Client: How does an antibody grip a mostly helical surface crowded with carboxylates, when basic and hydrophobic side chains are mixed in among them? My target is an addiction module component from Cyanobacteriota.

Target sequence: MPKLELTVNQVIDLVKQLPKKDKFAVLHALNQETGTRSEEEQSKQEEQQLRALSAKRGLDWDRLSEDDRDVLANKLLR

Starting antibody Fv: VH: QVQLVQSGAEVKKPGASVKVSCKASGYNFLKSYFHWVRQAPGQGLEWMGRIDIAEDITKYAPRLQDRVTMTRDTSTSTVYMELSSLRSEDTAVYYCARRSRYKEEGEPVWGQGTTVTVSS VL: DVVMTQSPLSLPVTLGQPASISCKSSQSLVSRLGNTLLNWFQQRPGQSPRRLIYKVSNRDSGVPDRFSGSGSGTDFTLKISRVEAEDVGVYYCMQTVEFPHTFGQGTRLEIK

The predicted pose of the binder on its target:
């Protein structure tokens, strides 16, 4: 059997031929990888917002305990 | 369904290093603090340090800060603890524990522990 | 470092009887936001530790209501209203108000 070499367009065409449930499985797998990177960016932005909002209230976010961060974050990001 | 699975037992000689892994599943890895706690045979619990996964920022116990390094790999949802210049008193079970940021209930979740034995 | 001192270190108890464990800290565990950051952990033989109580008196999900915590400032108590066989293990208090986080020495609870 010859080895199968696929271009990106060929992969796209094959995925488009899948049943709907299998298309969702492929999308879910890709979203897990892409979503991880997007989640990392969101988490950094959220932390920066919390740091800034805390500073406006005279608090050093980086010196707060983990438990105090939980309480404060729930108040500030509501 | 949050689970932490640690790497297997290690036997080391004095002066070597050990790197223990802790793989997380079933939750948001980036919104996590991971703590490492060790327990020498027949002794109590000792906090070693913590890593903030999102910021990649660590805090270490002062007694260990010259010898311990905590890192993470977001692509595999895995945290590592490395302890260098091992001594016999480093013989212990090493636990990872995960705490969700911005959530108090149901925390922390602990790994099963990794036995590290340091002997000549 | 905040020193956490437990008493007793060994606690034999008859099944069905109450148990009480004291934990004292070398300084206040009240945080900048007014939370008292004292936790209680249970470690059954051969198992990883498990948190029972956070912020002095709040039970974690799945922790039986026979466990209760109380105290303030530097003086804290864990109570088990009626000891069961599954309660055998070592109990630790722990503070999270500042780094390094510190545990008490542990109290070994035994039946009989």
């Amino acid at each position: 059997m010859p080895k199968l070499e696929l271009t990106v367009n060929q992969v796209i065409d094959l995925v488009k031929q899948l049943p709907k449930k299998d298309k969702f499985a492929v999308l879910h797998a890709l979203n897990q990888e892409t979503g991880t990177r997007s989640e990392e960016e969101q988490s950094k932005q959220e932390e920066q917002q919390l740091r800034a909002l805390s500073a406006k209230r005279g608090l050093d976010w980086d010196r707060l305990s983990e438990d105090d961060r939980d309480v404060l974050a729930n108040k500030l990001l509501r | 369904q949050v689970q932490l699975v640690q790497s297997g037992a290690e036997v080391k000689k004095p002066g070597a290093s050990v790197k223990v892994s802790c793989k997380a599943s079933g939750y948001n890895f980036l919104k996590s603090y991971f703590h490492w706690v060790r327990q020498a045979p027949g002794q109590g619990l000792e906090w070693m340090g913590r890593i903030d996964i999102a910021e990649d920022i660590t805090k270490y116990a002062p007694r260990l800060q010259d010898r311990v390094t905590m890192t993470r790999d977001t692509s595999t949802s895995t945290v590592y603890m490395e302890l260098s210049s091992l001594r016999s008193e480093d013989t212990a079970v090493y636990y990872c524990a995960r705490r969700s940021r911005y959530k108090e209930e149901g925390e922390p979740v602990w790994g099963q522990g990794t036995t590290v034995t340091v002997s000549s | 470092d905040v020193v956490m001192t437990q008493s007793p270190l060994s606690l034999p108890v008859t099944l069905g009887q109450p148990a009480s464990i004291s934990c004292k800290s070398s300084q206040s565990l009240v945080s900048r936001l007014g939370n008292t950051l004292l936790n209680w952990f249970q470690q059954r033989p051969g198992q990883s530790p498990r948190r029972l109580i956070y912020k002095v008196s709040n039970r974690d999900s799945g922790v039986p209501d026979r466990f209760s915590g109380s105290g303030s400032g530097t003086d804290f108590t864990l109570k088990i209203s009626r000891v069961e066989a599954e309660d055998v293990g070592v109990y630790y208090c722990m503070q999270t108000v500042e780094f390094p986080h510190t545990f008490g020495q542990g109290t070994r609870l035994e039946i009989k």

Consultant: Covering charged groups strips away water, and a charge that suits one neighbour may repel the next. The starting Fv has no reliable pose there. All structures and binding effects here are model predictions, so experiments might show otherwise. H: and L: mark the binder's heavy and light chains, unprefixed residues are the target's, and numbering is sequential along each chain. Each trial is compared with the parent sequence, the best design so far.

Client: What happens with H:K31N in CDR-H1 and H:K103H in CDR-H3?

Consultant: Binding is predicted to stay about the same. Neither version settles into a trustworthy pose, so contacts can't tell us what these lysines do. The parent sequence stays.

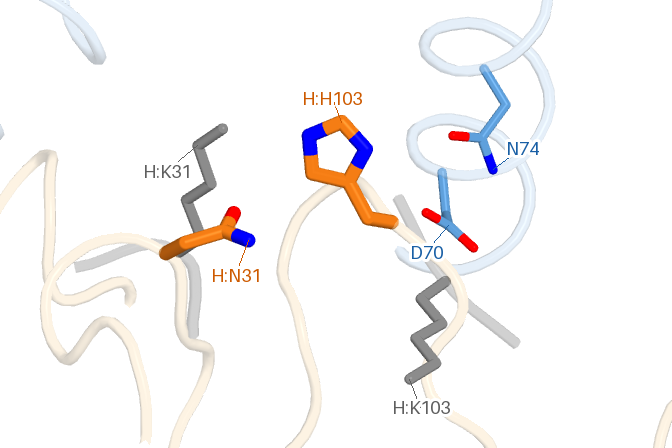
H:K103H and H:K31N with Asp70 and Asn74, the old binder overlaid on the new pose, with old side chains gray, new ones orange and target residues blue. Here and below, any dashes link polar atoms that lie close in one sampled model; the discussion ignores those that don't recur across predictions.

Client: And L:N35L, in CDR-L1?

Consultant: This edit is predicted to improve binding greatly, and it is carried forward. A credible pose emerges, with L:Leu35 resting against Asp67. Even an acidic residue offers some carbon surface, and leucine may help seat the loop by covering it.

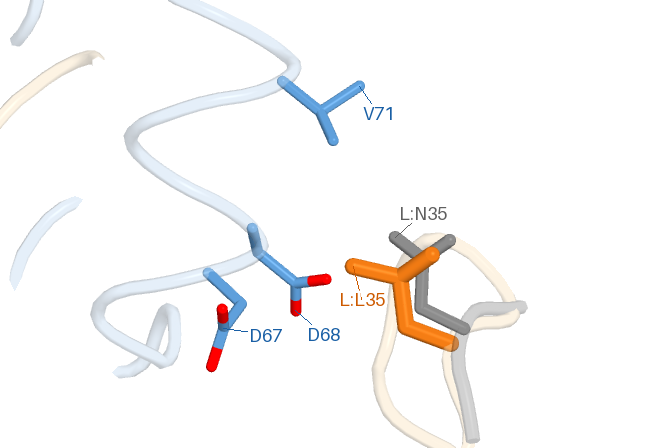
L:N35L with Asp67, Asp68 and Val71.

Client: What about H:N28R in CDR-H1 with H:D52E in CDR-H2?

Consultant: The pair is predicted to bind about as well, and isn't kept. H:Arg28 forms a salt bridge to Glu39 where asparagine had no steady partner. H:Glu52, like the aspartate, pairs with Arg69 while lying near the like-charged Glu47. Elsewhere, framework H:Arg72 loses its bridge to Glu40, which may offset the gain.

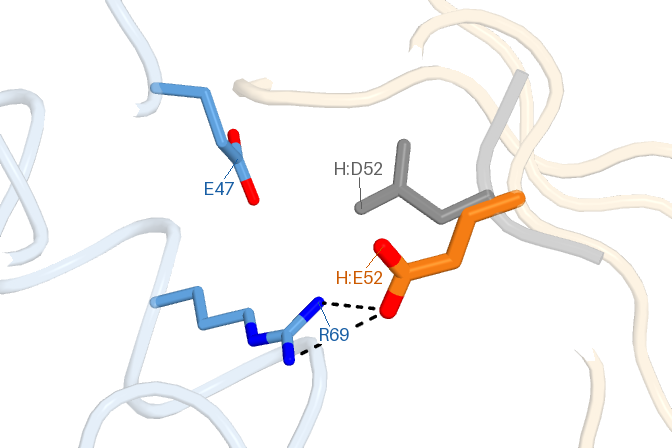
H:D52E with Glu47 and Arg69.

Client: Suppose H:N28F comes with H:K59D in CDR-H2?

Consultant: Predicted binding is essentially unchanged, so the parent sequence stands. Phenylalanine finds no lasting contact, and aspartate gives up only the lysine's glancing touch on Asp62. Both positions seem peripheral.

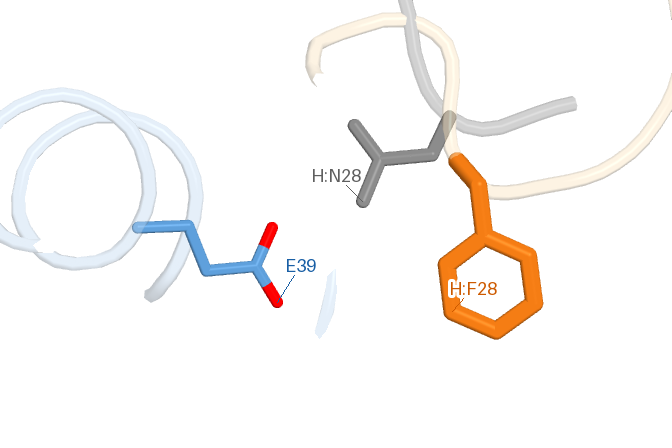
H:N28F with Glu39.

Client: How do H:L30F in CDR-H1 and H:R101K in CDR-H3 fare?

Consultant: Together they are predicted to improve binding, and both join the parent sequence. H:Phe30 lies against Glu39 and Glu40, as leucine did, and also reaches Thr36. H:Lys101 retains the salt bridge to Glu47 without arginine's packing there, while neighbouring H:Tyr102 gains contact with Arg69. The broader ring at H:Phe30 may cover the helix better, but the trial doesn't separate the edits.

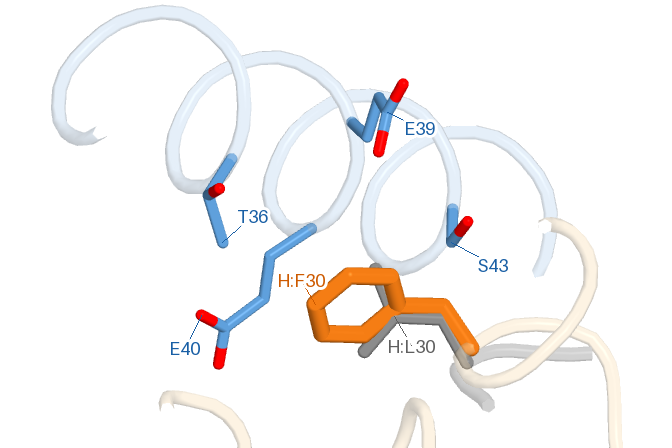
H:L30F with Thr36, Glu39, Glu40 and Ser43.

Client: What does H:I53P do in CDR-H2?

Consultant: It is predicted to leave binding much as it is, and isn't adopted. Neither residue touches the target steadily. Arg69 loses its contacts with H:Asp52 and H:Tyr102, though the contacts don't explain why that costs so little.

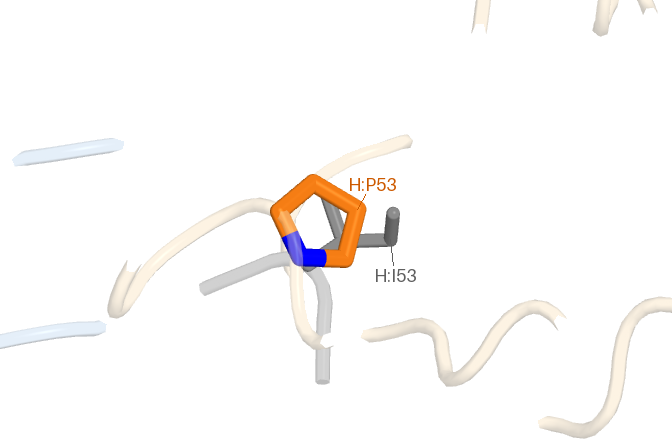
H:I53P, with no target residue near enough to draw.

Client: Take H:K103S and H:P108L in CDR-H3, plus L:R32I in CDR-L1.

Consultant: That design is predicted to bind better and becomes the parent sequence. L:Arg32 touched Leu64 but held its positive charge near Arg63. Isoleucine nestles against both, and its backbone hydrogen-bonds to Asp68. H:Ser103 only grazes Asp70, as lysine did, and H:Leu108, like the proline, has no stable contact. Trading repulsion for packing is a plausible explanation, though the heavy-chain edits could contribute through loop shape.

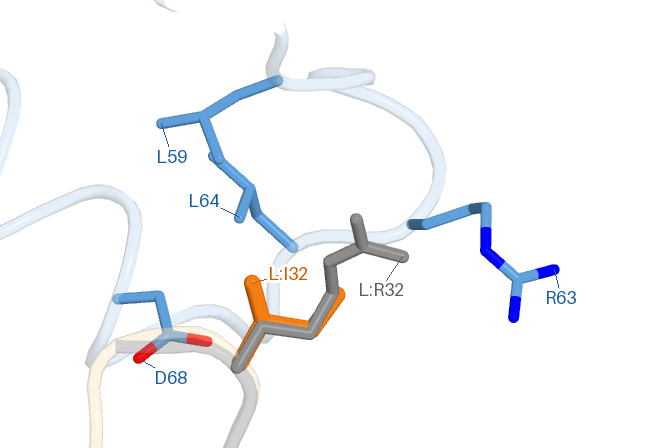
L:R32I with Leu59, Arg63, Leu64 and Asp68.

Client: What about H:R50K in CDR-H2 with H:R99T in CDR-H3?

Consultant: They are predicted to impair binding, so both arginines stay. H:Lys50 preserves the bridge to Glu66 and avoids arginine's closeness to Arg69. But H:Arg99 paired with Glu66, Asp67 and Asp70, whereas threonine only hydrogen-bonds to Glu66. Taking a long cation out of that acidic cluster is probably the main cost.

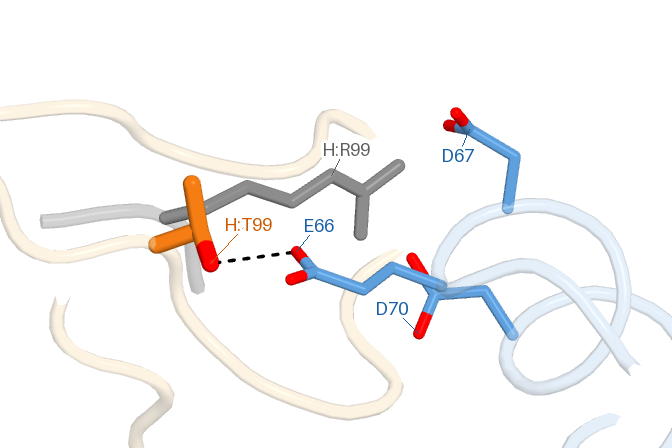
H:R99T with Glu66, Asp67 and Asp70.

Client: And the CDR-H3 neighbours H:K101R and H:Y102L?

Consultant: This version is predicted to bind worse and is set aside. Arginine maintains lysine's bridge to Glu47. Leucine retains tyrosine's packing against Leu50, Trp61, Arg69 and Ala73, along with the backbone hydrogen bond to Asp70. It loses the packing against Glu46 and Glu47 and the hydrogen bond to Glu47. Tyrosine may suit this spot because its ring and hydroxyl serve both a hydrophobic patch and its polar rim.

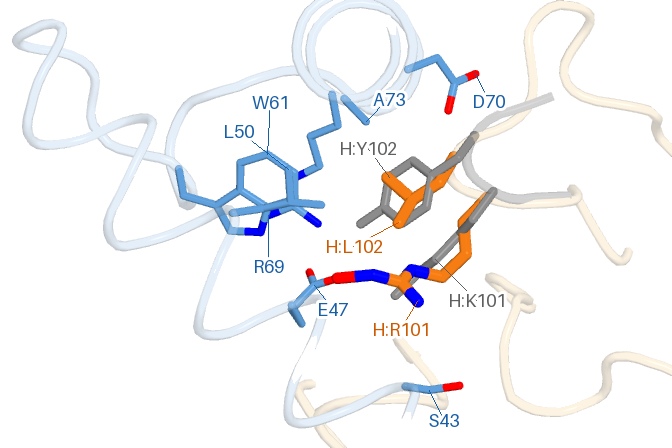
H:Y102L and H:K101R with Glu47, Leu50, Trp61, Arg69, Asp70 and Ala73.

Client: What if H:K101V is paired with L:L37W in CDR-L1?

Consultant: That is predicted to impair binding severely, and neither edit is kept. Valine merely brushes Asp70 and cannot replace the salt bridge to Glu47, which also loses contact with H:Tyr102. Tryptophan keeps leucine's contact with Asp67, adding Val71 and a hydrogen bond to Asp68. Releasing Glu47 may outweigh those gains, or the bulky indole may itself be a burden.

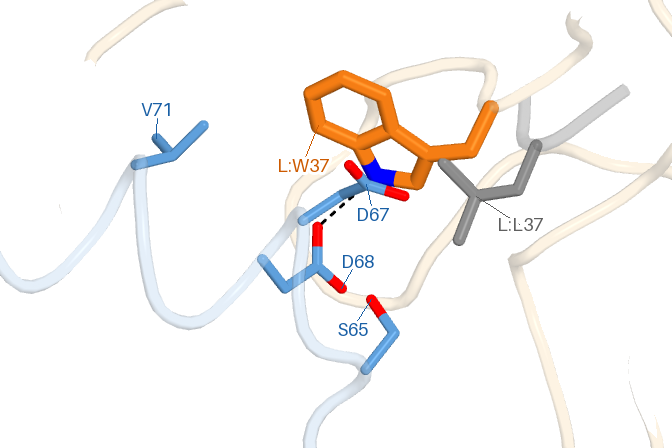
L:L37W with Ser65, Asp67, Asp68 and Val71.

Client: How about H:E55K in CDR-H2 together with H:K101R?

Consultant: The result is predicted to bind far worse, leaving the parent sequence in place. H:Glu55 sat near Glu47 but formed a salt bridge with Arg51. Lysine still touches Glu47 and now faces Arg51 with a like charge. H:Arg101 holds the Glu47 bridge but approaches Arg69. Even on an acidic surface, the target's arginines appear to limit where cations fit.

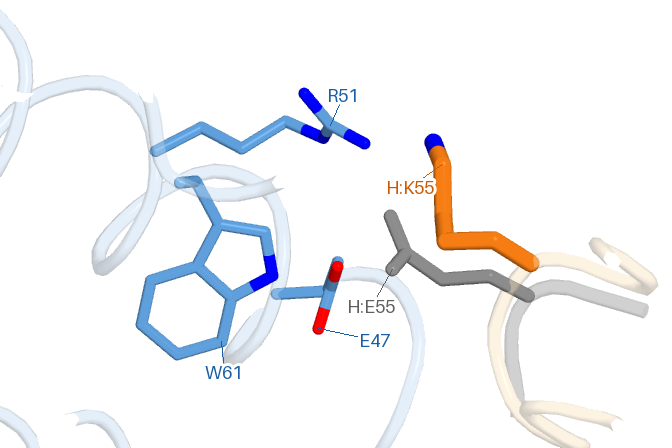
H:E55K with Glu47, Arg51 and Trp61.

Client: What comes of L:L35I?

Consultant: No real change in binding is predicted, and leucine stays. Isoleucine rests on Asp67 too, suggesting that either aliphatic shape serves. L:Lys55 gains a salt bridge to Asp67 without evident benefit.

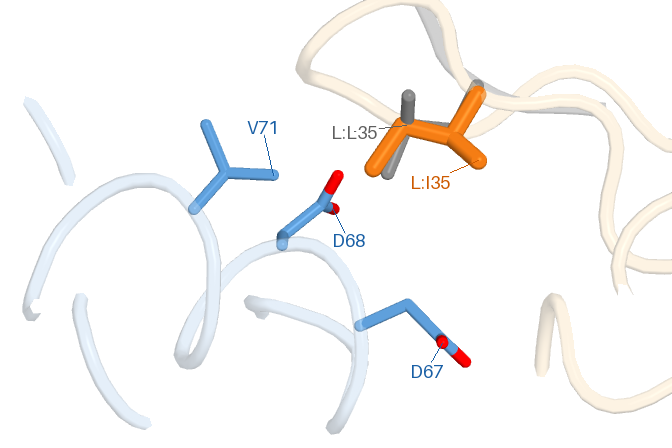
L:L35I with Asp67, Asp68 and Val71.

Client: And H:A54Y in CDR-H2, with L:I32T and L:L35N?

Consultant: These edits are predicted to impair binding greatly, and all are dropped. Tyrosine adds Lys44 to alanine's contacts with Ser43 and Glu47. L:Thr32 retains Leu64 and the backbone bond to Asp68 but loses Arg63. L:Asn35 exchanges packing against Asp67 for a hydrogen bond to Asp68. Since that reverses the earlier L:N35L gain, a more polar CDR-L1 is a likely cause, although the tyrosine can't be cleared.

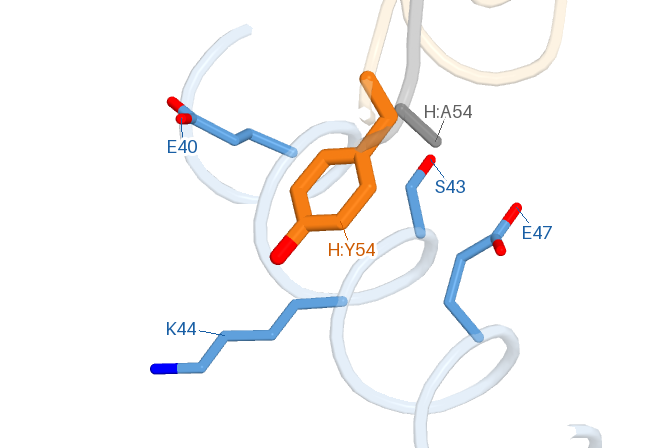
H:A54Y with Glu40, Ser43, Lys44 and Glu47.

Client: What happens with H:Y33K in CDR-H1 and H:D52R?

Consultant: The variant is predicted to bind much worse and isn't retained. H:Lys33 bridges to Asp70, but tyrosine's packing against Glu66 and hydrogen bond to Arg69 disappear. H:Arg52 reverses aspartate's situation, pairing with Glu47 while sitting near the like-charged Arg69. The H:Lys31 bridge to Glu46 and the H:His35 hydrogen bond to Glu66 also go. The new salt bridges apparently don't repay the disruption of this network.

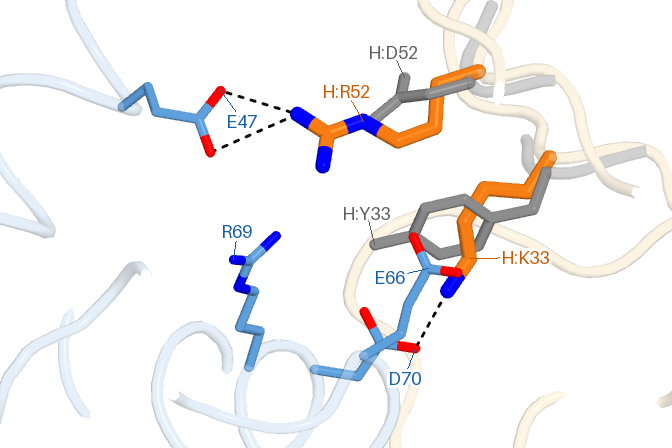
H:D52R and H:Y33K with Glu47, Glu66, Arg69 and Asp70, the old binder overlaid on the new pose.

Client: What about H:N28S with H:E55H?

Consultant: They are predicted to impair binding, so the parent sequence holds. Serine just skims Glu39, where asparagine skimmed Ser43. Histidine lies against Lys44 and Glu47 and hydrogen-bonds to the latter, but the Arg51 bridge is gone, as is the one between H:Asp52 and Arg69. Both replacements of H:Glu55 suggest that pairing with Arg51 matters, though neither comes alone.

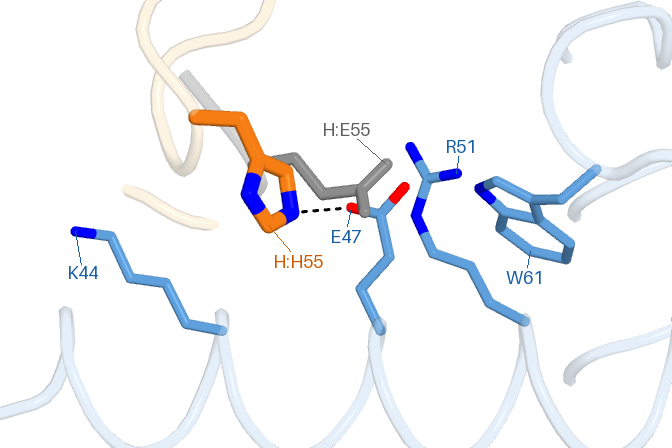
H:E55H with Lys44, Glu47, Arg51 and Trp61.

Client: And H:F30K?

Consultant: With lysine there, the Fv is predicted to bind worse, so phenylalanine remains. The ring covered Glu39 and Glu40, while lysine touches only Glu40 and forms no salt bridge. This stretch of helix seems to reward coverage more than opposite charge.

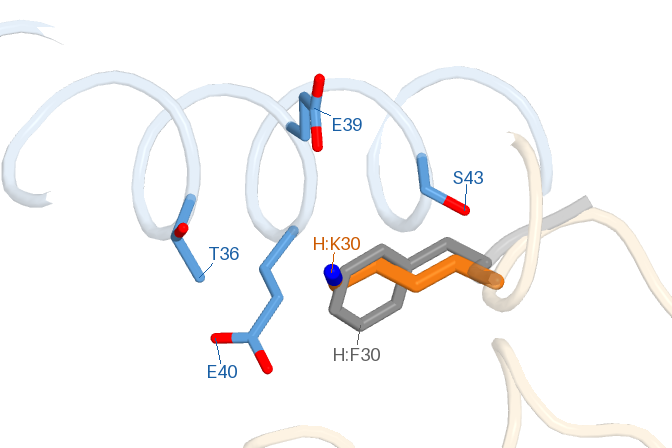
H:F30K with Thr36, Glu39, Glu40 and Ser43.

Client: Which design comes out best overall?

Consultant: The one carrying H:L30F, H:R101K, H:K103S, H:P108L, L:R32I and L:N35L. It is predicted to bind far better than the start, with a confidently modelled interface.

Final sequence: VH: QVQLVQSGAEVKKPGASVKVSCKASGYNFFKSYFHWVRQAPGQGLEWMGRIDIAEDITKYAPRLQDRVTMTRDTSTSTVYMELSSLRSEDTAVYYCARRSKYSEEGELVWGQGTTVTVSS VL: DVVMTQSPLSLPVTLGQPASISCKSSQSLVSILGLTLLNWFQQRPGQSPRRLIYKVSNRDSGVPDRFSGSGSGTDFTLKISRVEAEDVGVYYCMQTVEFPHTFGQGTRLEIK

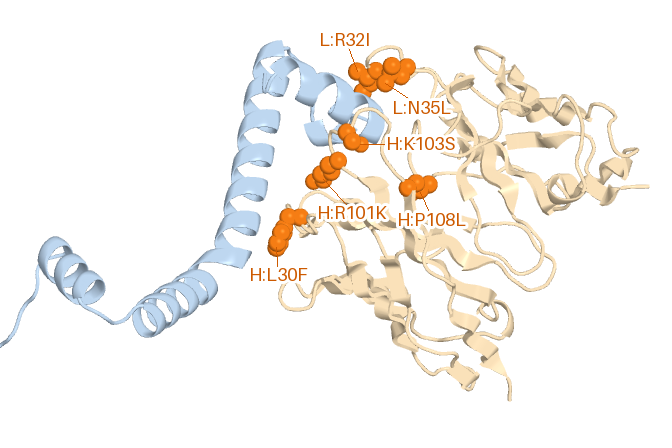
The whole final complex, with the target pale blue, the binder pale orange and side chains that differ from the start as orange spheres.

Client: So what does this target want from a binder?

Consultant: The predictions favor charges matched to their immediate neighbours. That means cations where H:Arg99 meets Glu66, Asp67 and Asp70, where H:Arg50 meets Glu66, and where H:Lys101 meets Glu47. It also means acids at H:Asp52 and H:Glu55, facing Arg69 and Arg51. Tyrosine suits the mixed surfaces, with H:Tyr102 spanning the Leu50 and Trp61 patch and its acidic rim, and H:Tyr33 linking Glu66 and Arg69. Much of this is inferred from combined edits.

They also favor hydrophobic packing, even against charged residues: H:Phe30 over Glu39 and Glu40, L:Ile32 beside Arg63 and Leu64, and L:Leu35 or isoleucine on Asp67. They argue against making those positions polar, stripping the cations from H:Arg99 and H:Lys101, or adding positive charge beside Arg51, Arg63 or Arg69 simply because the site as a whole is acidic.